# Designing a minibinder for bacterial adenosylcobinamide kinase

Target: MDNKVILITGGVRSGKSAYGESLFPGDDVIYLATNQFYDLEMQERIALHRKKRNPKWRLIEATENLGEVIRGSEESCVFVDCVTALITNFMLGTGQEEFRLQDLGALEETIMEEFAGLLQVVFEEGKSLILITNEVGSGIVPEYPLGRGFRDLAGSINKRLAEAADEVILMVSGIALKIKEAGDA

Starting binder: SRPMSFDERREFLRRALSPEERRDPRARVRALRSRYPPSEAGVALYRMVNLGEDTPENRAALARAR

Predicted starting complex, target first:
């Protein structure tokens, strides 16, 4: 992989993670997990998901400072799983704090600063980057204020990441459709 | 009386953590979740959009949120 940034999007269980892993068959990968554990059931689900990964990939768990946690690493590729998990973590915080939906613009910029920092380190150190995200804009979630906030935020962030990526891949039912090719920037 | 801005929330969370918790994201999440559990609606959103759990229970939790 020649220092490429690849964004993989699609529905949950569409095969995004498996396809992304197939692009890097070697062991020289940081698996950057952005998932959080909100209860024991969720922890178990996330642990099972991670068991399907190449066990030699170095696991780093991070919810912020993404560029700094990978800086200076020897691995040639970073695999981020996933963008929408990071967005929901930033959006929801703790239950003590009231999140104001009118702050979505500032929140978008803060999250994009995290990805800009990650992209900068990836570029400076000659790494490749895979970003796993979820497709938005067609679910029932938009019927609720919090769901509409997520749709707008995730939609904008996915678009900006797609603009920065060299390739964009849409997973539909396990089939990869390349919707942006290298050189189409 | 007004809700915190996002920047104010970030500063609050930073101050609420021990140095170890600030350096270790997993320890940070555990500490904040234990002390300040996420809202029912927030957990439902996470489960629906990231785990595909579009269930009546999760929809009801989102509907109860403002």
């Amino acid at each position: 992989m020649d220092n490429k940034v690849i964004l993989i999007t699609g529905g949950v269980r569409s095969g995004k993670s498996a396809y992304g892993e197939s692009l890097f068959p070697g062991d020289d990968v940081i698996y950057l997990a952005t998932n959080q554990f909100y209860d024991l059931e969720m922890q178990e689900r996330i642990a099972l998901h991670r068991k399907k990964r190449n066990p030699k990939w170095r696991l780093i768990e991070a919810t912020e400072n993404l560029g700094e946690v990978i800086r200076g690493s020897e691995e040639s590729c970073v695999f981020v799983d996933c963008v929408t998990a990071l967005i929901t973590n930033f959006m929801l915080g703790t239950g003590q704090e009231e999140f104001r939906l009118q702050d979505l613009g500032a929140l978008e910029e803060t999250i994009m600063e995290e990805f800009a920092g990650l992209l900068q380190v990836v570029f400076e150190e000659g790494k490749s980057l895979i970003l796993i995200t979820n497709e938005v804009g067609s679910g029932i979630v938009p019927e609720y204020p919090l769901g509409r906030g997520f749709r707008d935020l995730a939609g904008s962030i996915n678009k900006r990441l797609a603009e920065a990526a060299d390739e964009v891949i849409l997973m539909v039912s396990g089939i990869a459709l390349k919707i942006k090719e290298a050189g189409d920037a | 009386s007004r809700p915190m801005s996002f920047d104010e929330r970030r500063e609050f969370l930073r101050r609420a953590l021990s140095p170890e918790e600030r350096r270790d994201p997993r320890a940070r999440v555990r500490a904040l979740r234990s002390r300040y559990p996420p809202s029912e609606a927030g957990v439902a959103l996470y489960r629906m959009v990231n785990l595909g759990e579009d269930t009546p229970e999760n929809r009801a939790a989102l509907a109860r949120a403002r």

All structures and outcomes here are computed predictions about the interface, not measurements.

## Round 1: glycine in place of Pro38, lysine in place of Arg47, threonine in place of Val49

Binder Pro38 touches the target's Tyr38, Arg47 forms salt bridges with its Asp39 and Glu41, and Val49 meets its Phe150. What do these mutations do?

Result: The model rates binding less likely, so the starting binder remains the template. No reliable placement emerges, leaving the cause unclear.

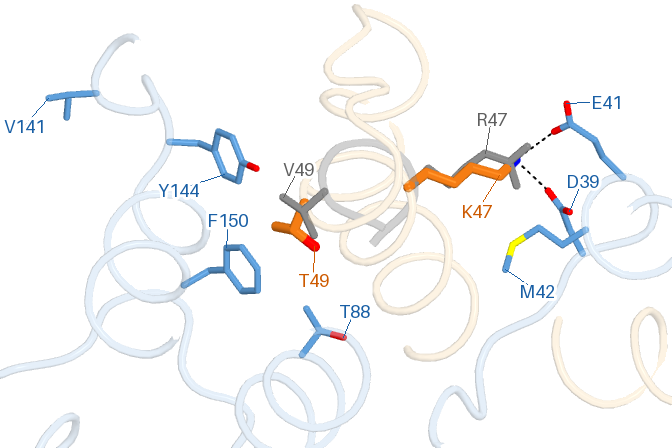
Lys47 and Thr49 near target Asp39, Glu41 and Phe150, with old side chains gray, new ones orange and target residues blue. Each close-up shows one of several predicted models, with close polar atoms joined by dashes; the discussion ignores those that don't recur across predictions.

## Round 2: glycine in place of Arg15, methionine in place of Pro25

Arg15 has no steady partner, while helix 2's Pro25 touches target Glu61. How does the variant fare?

Result: Far more likely to bind, by the model, it becomes the template. The binder shifts: Met25 meets target Ala106 and Glu109, and Gly15 grazes Arg160. Methionine's flexible, nonpolar chain may suit this helical surface.

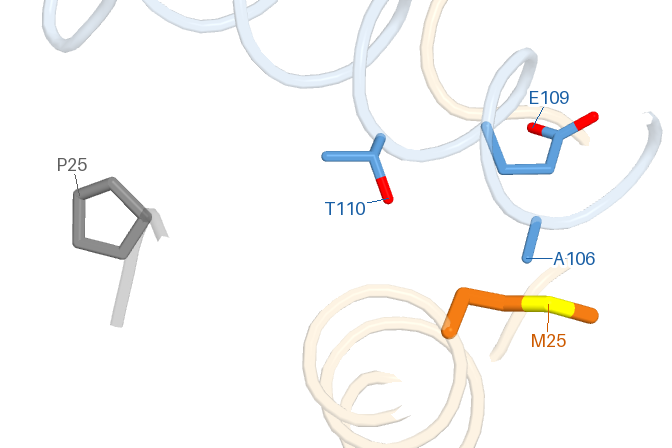
Met25 by target Ala106 and Glu109, old binder overlaid.

## Round 3: arginine in place of Pro3, lysine in place of Phe6

Pro3 touches target Gly183, and helix 1's Phe6 rests on Leu119, Gln120 and Phe123. What does positive charge do here?

Result: Predicted binding becomes far less likely. Arg3 pairs with target Asp166, but Lys6 keeps only Phe123, and binder Leu13 loses some contacts. Weaker helix 1 packing may be responsible.

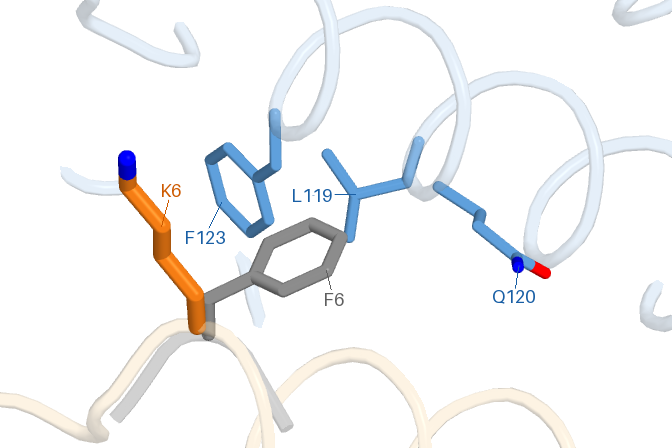
Lys6 with target Leu119, Gln120 and Phe123.

## Round 4: lysine in place of Arg9, isoleucine in place of Val43

Arg9 hydrogen-bonds to target Ala164's backbone and pairs with Asp166, while Val43 touches target Tyr38. Do similar side chains matter?

Result: The model finds this design more likely to bind, making it the template. Lys9 keeps the salt bridge and adds target Val5 and Leu119; Ile43 retains Tyr38. Either might improve nonpolar packing.

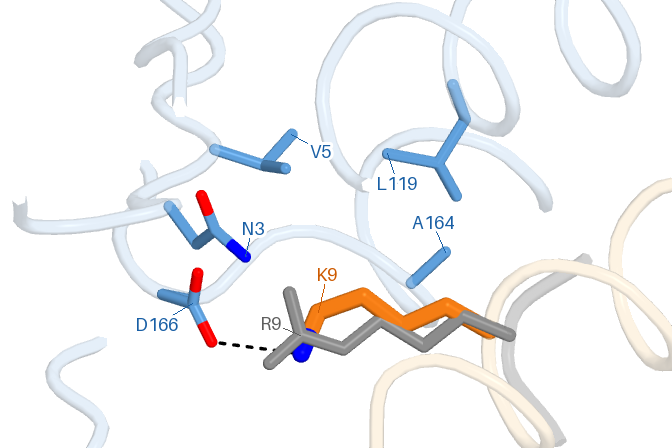
Lys9 among target Val5, Leu119 and Asp166.

## Round 5: histidine in place of Leu32, leucine in place of Gly42

Leu32 lies against target Thr94 and Asp103, and Gly42 grazes Leu92 and Leu146. What follows?

Result: Binding is far less likely in the model. His32 loses Asp103, while Leu42 contacts target Met91, Leu92, Gly95 and Leu146. That bulk may displace the binder.

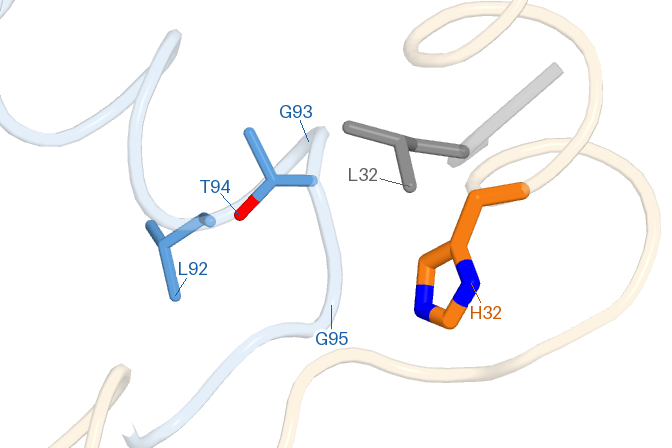
His32 near target Thr94 and Gly95, old binder overlaid.

## Round 6: isoleucine in place of Arg28, histidine in place of Ala41

Arg28 pairs with target Asp103 and touches Gln102 and Ala106; Ala41 brushes Glu97 and Leu146. How do the replacements compare?

Result: The variant is far less likely to bind, by the model. His41 meets Glu97, but Ile28 has no steady partner, perhaps lacking the reach and charge.

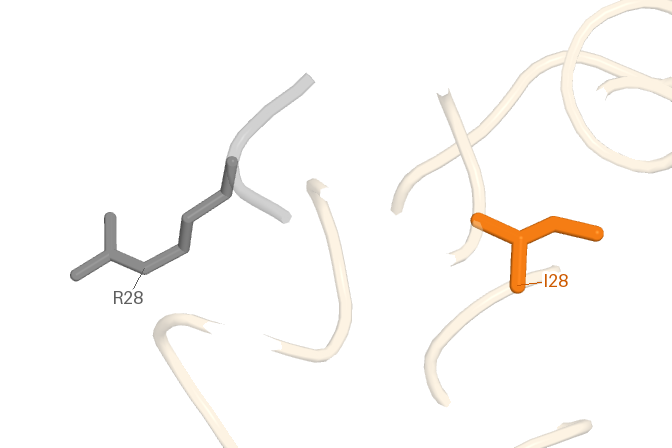
Ile28, old binder overlaid, with no target residue close enough to draw.

## Round 7: arginine in place of Lys9, leucine in place of Tyr36

Lys9 contacts target Val5, Leu119, Ala164 and Asp166, while Tyr36 has no steady partner. What changes?

Result: Predicted binding is about as likely as before, and the template stays. Arg9 keeps the Asp166 salt bridge and Leu36 finds no partner, suggesting either positive residue serves at position 9.

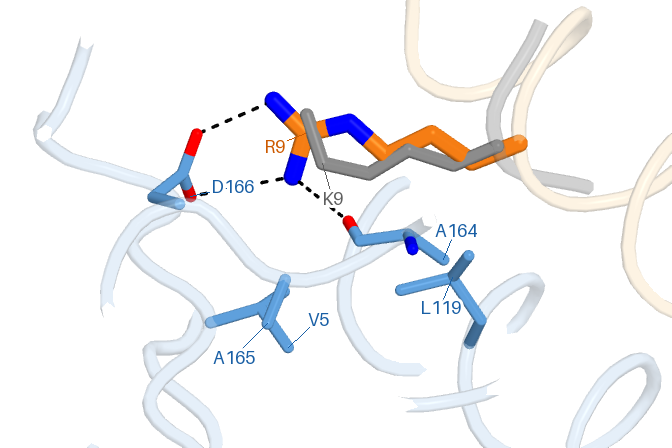
Arg9 near target Ala164 and Asp166.

## Round 8: arginine in place of Lys9, proline in place of Met25

Lys9 pairs with target Asp166, and Met25 rests on Ala106 and Glu109. What does restoring both original residues do?

Result: The model makes binding far less likely. The binder shifts, taking Arg9 to target Thr94 and Pro25 to Glu61. Since round 7 tolerates arginine, losing methionine is the likelier cause.

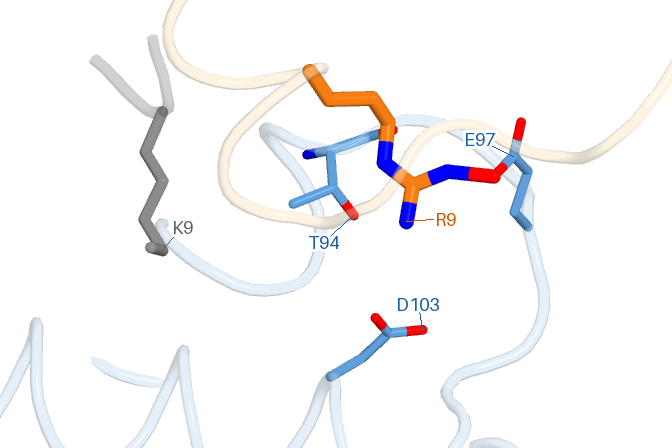
Arg9 near target Thr94, old binder overlaid.

## Round 9: glutamate in place of Leu13, histidine in place of Arg22, alanine in place of Val49

Leu13 nestles among target Met112, Phe115, Ala116, Leu119, Leu161 and Ala164. Arg22 pairs with target Glu113, and Val49 touches Phe150. What happens?

Result: This design is far less likely to bind, by the model, which cannot place it reliably. Charge in Leu13's hydrophobic pocket is a plausible cause, though not isolated.

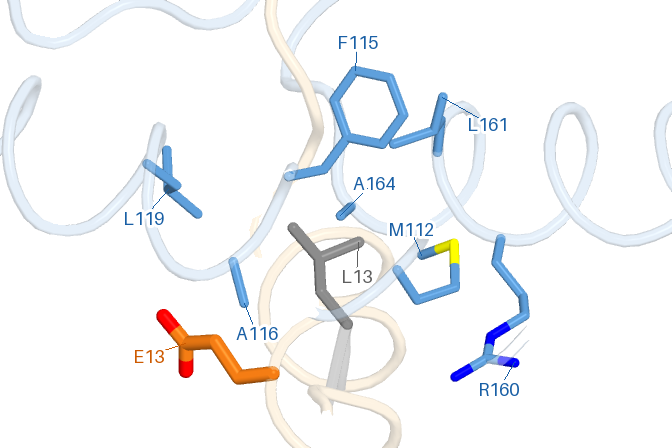
Glu13, overlaid on the earlier pose, near target Phe115, Leu119 and Leu161.

## Round 10: arginine in place of Phe6, aspartate in place of Asn50

Phe6 covers target Leu119, Gln120 and Phe123; helix 3's Asn50 hydrogen-bonds to target Thr84, Thr88 and Ala85's backbone. How do charges fare?

Result: Modelled binding is far less likely. Arg6 retains only Phe123, and Asp50 keeps its hydrogen bonds. The contacts explain little, though burying aspartate's charge could be costly.

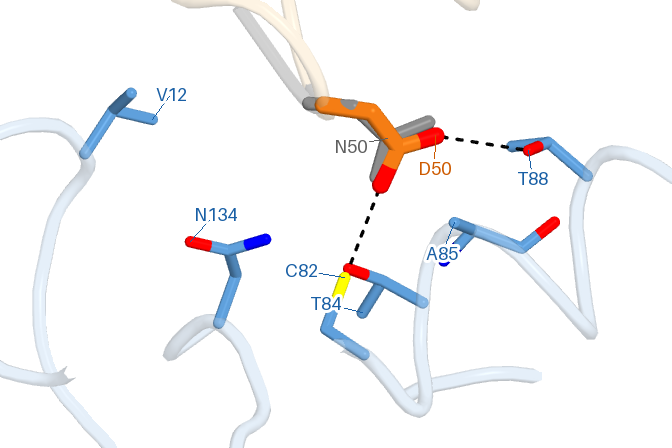
Asp50 beside target Thr84, Ala85 and Thr88.

## Round 11: leucine in place of Arg26, leucine in place of Arg59, glutamate in place of Arg66

These arginines only skim the target, at Thr110, Ile140 and Tyr144, and Pro145 respectively. What does replacing them do?

Result: By the model, binding becomes far less likely. Leu26 gains target Phe90, Leu59 meets Pro142, and Glu66 meets Tyr144. These added contacts leave the decline unexplained.

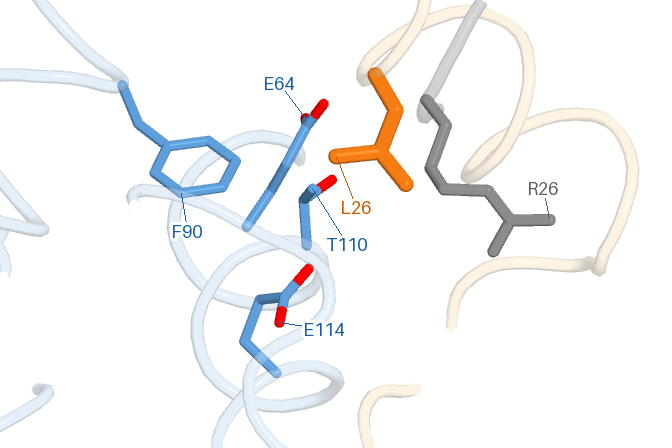
Leu26 near target Phe90 and Thr110, old binder overlaid.

## Round 12: arginine in place of Phe6, arginine in place of Lys9, proline in place of Met25

Phe6 and Lys9 share target Leu119, while Met25 touches Ala106 and Glu109. How does this combination behave?

Result: It is far less likely to bind in the model. The binder moves, bringing Arg6 to target Glu113, Arg9 to Phe90 and Pro25 to Phe37. Again, losing methionine may drive the shift.

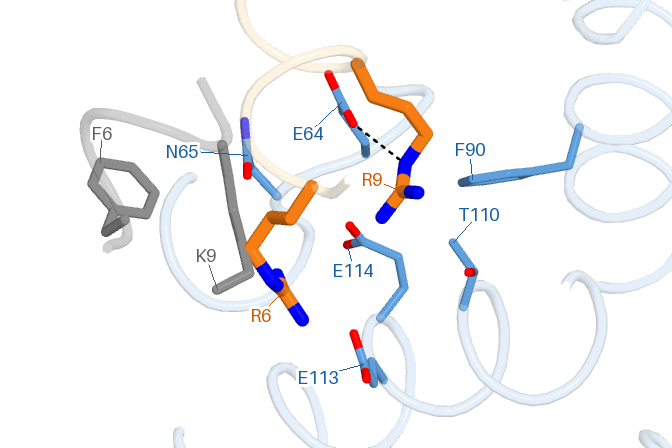
Arg6 and Arg9 near target Glu113 and Phe90, old binder overlaid.

## Round 13: aspartate in place of Val29, glutamate in place of Arg59

Val29 sits against target Ala106, Leu107 and Thr110, and Arg59 brushes Ile140 and Tyr144. What do acidic residues do?

Result: Predicted binding is far less likely. Asp29 touches target Phe90 instead, and Glu59 remains peripheral. Valine's largely nonpolar patch probably suits a carboxylate poorly.

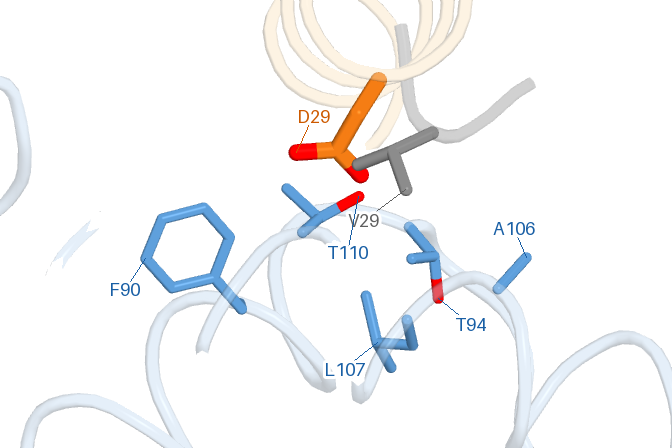
Asp29 with target Phe90, Ala106 and Leu107.

## Round 14: glycine in place of Ser34, methionine in place of Ile43, glutamate in place of Arg47

Ser34 contacts target Gly93 and Thr94, Ile43 touches Tyr38, and Arg47 pairs with Asp39 and Glu41. What is the effect?

Result: The model judges binding far less likely. Gly34 loses Thr94, and Met43 adds target Met42. Glu47 trades its acidic partners for target Arg45, which binder Glu53 loses, so charge reversal may be the problem.

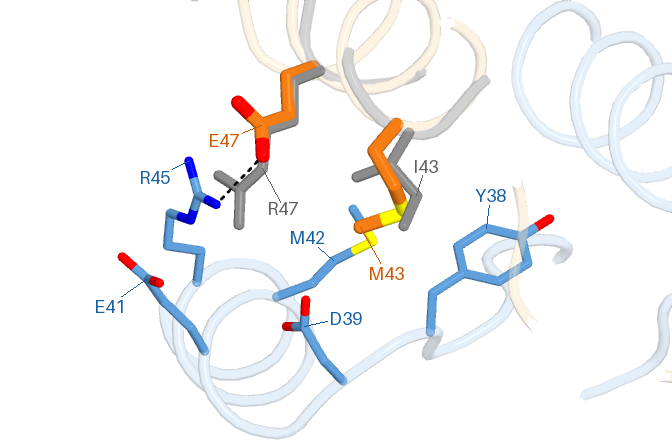
Met43 and Glu47 near target Tyr38, Met42 and Arg45.

## Round 15: leucine in place of Phe6, threonine in place of Gly52

Phe6 spans target Leu119, Gln120 and Phe123, while Gly52 grazes Val12. How do these mutations fare?

Result: Binding is far less likely, by the model. Leu6 keeps only Phe123, and Thr52 contacts target Val12 and Arg13. Reduced packing or a loop that needs glycine could explain it.

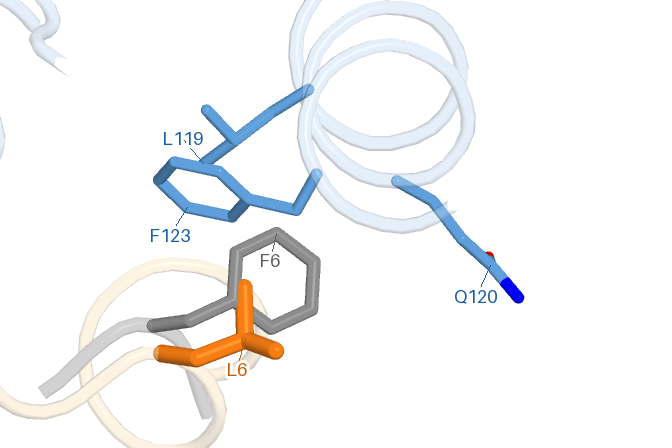
Leu6 with target Leu119, Gln120 and Phe123.

## Round 16: lysine in place of Phe6, isoleucine in place of Arg10, threonine in place of Arg26

Phe6 touches target Leu119, Gln120 and Phe123, Arg10 hydrogen-bonds to Gln120, and Arg26 skims Thr110. What happens now?

Result: More likely to bind, by the model, this design becomes the template. Lys6 hydrogen-bonds to target Asn3 and keeps Phe123, Ile10 covers Gln120 and Phe123, and Thr26 stays peripheral. Isoleucine may replace phenylalanine's packing, support that Lys6 lacks in round 3.

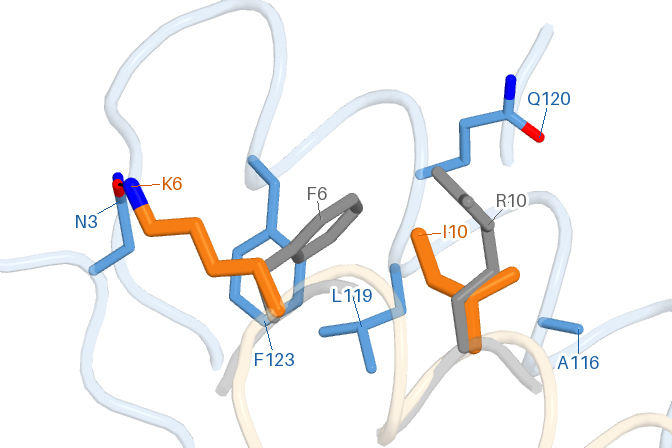
Lys6 and Ile10 near target Asn3, Gln120 and Phe123.

## What the target wants

The best design carries the mutations from rounds 2, 4 and 16, and is predicted to be far more likely to bind than the starting binder.

Final binder: SRPMSKDEKIEFLRGALSPEERRDMTARVRALRSRYPPSEAGIALYRMVNLGEDTPENRAALARAR

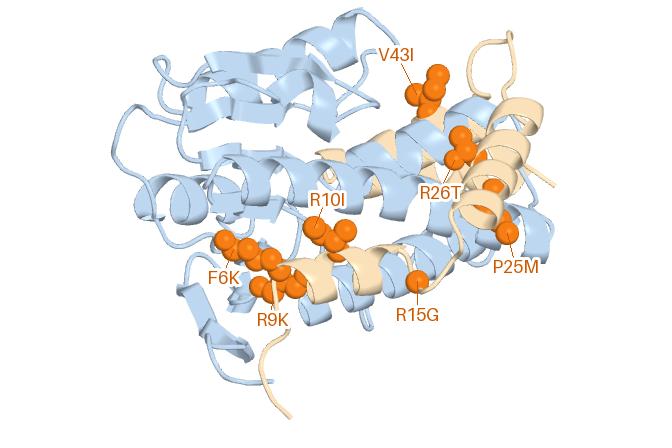
The final complex, target pale blue and binder pale orange, with changed side chains as orange spheres.

Mutations always come in groups, so individual preferences are inferred. On helix 1, the predictions favor leucine at 13 in the hydrophobic pocket, a positive residue at 9 for target Asp166, and a nonpolar side chain at 6 or 10 against target Phe123. On helix 2, they favor Met25, Arg28, Val29 and Leu32 along the target's Ala106 helix.

On helix 3, Tyr46 and neutral Asn50 supply hydrogen bonds, Arg47 complements target Asp39 and Glu41, and nonpolar Leu45 and Val49 cover target Phe150.

The predictions argue against acidic residues at binder positions 13, 29, 47 and 50, proline at 25, and added bulk at 42 or 52.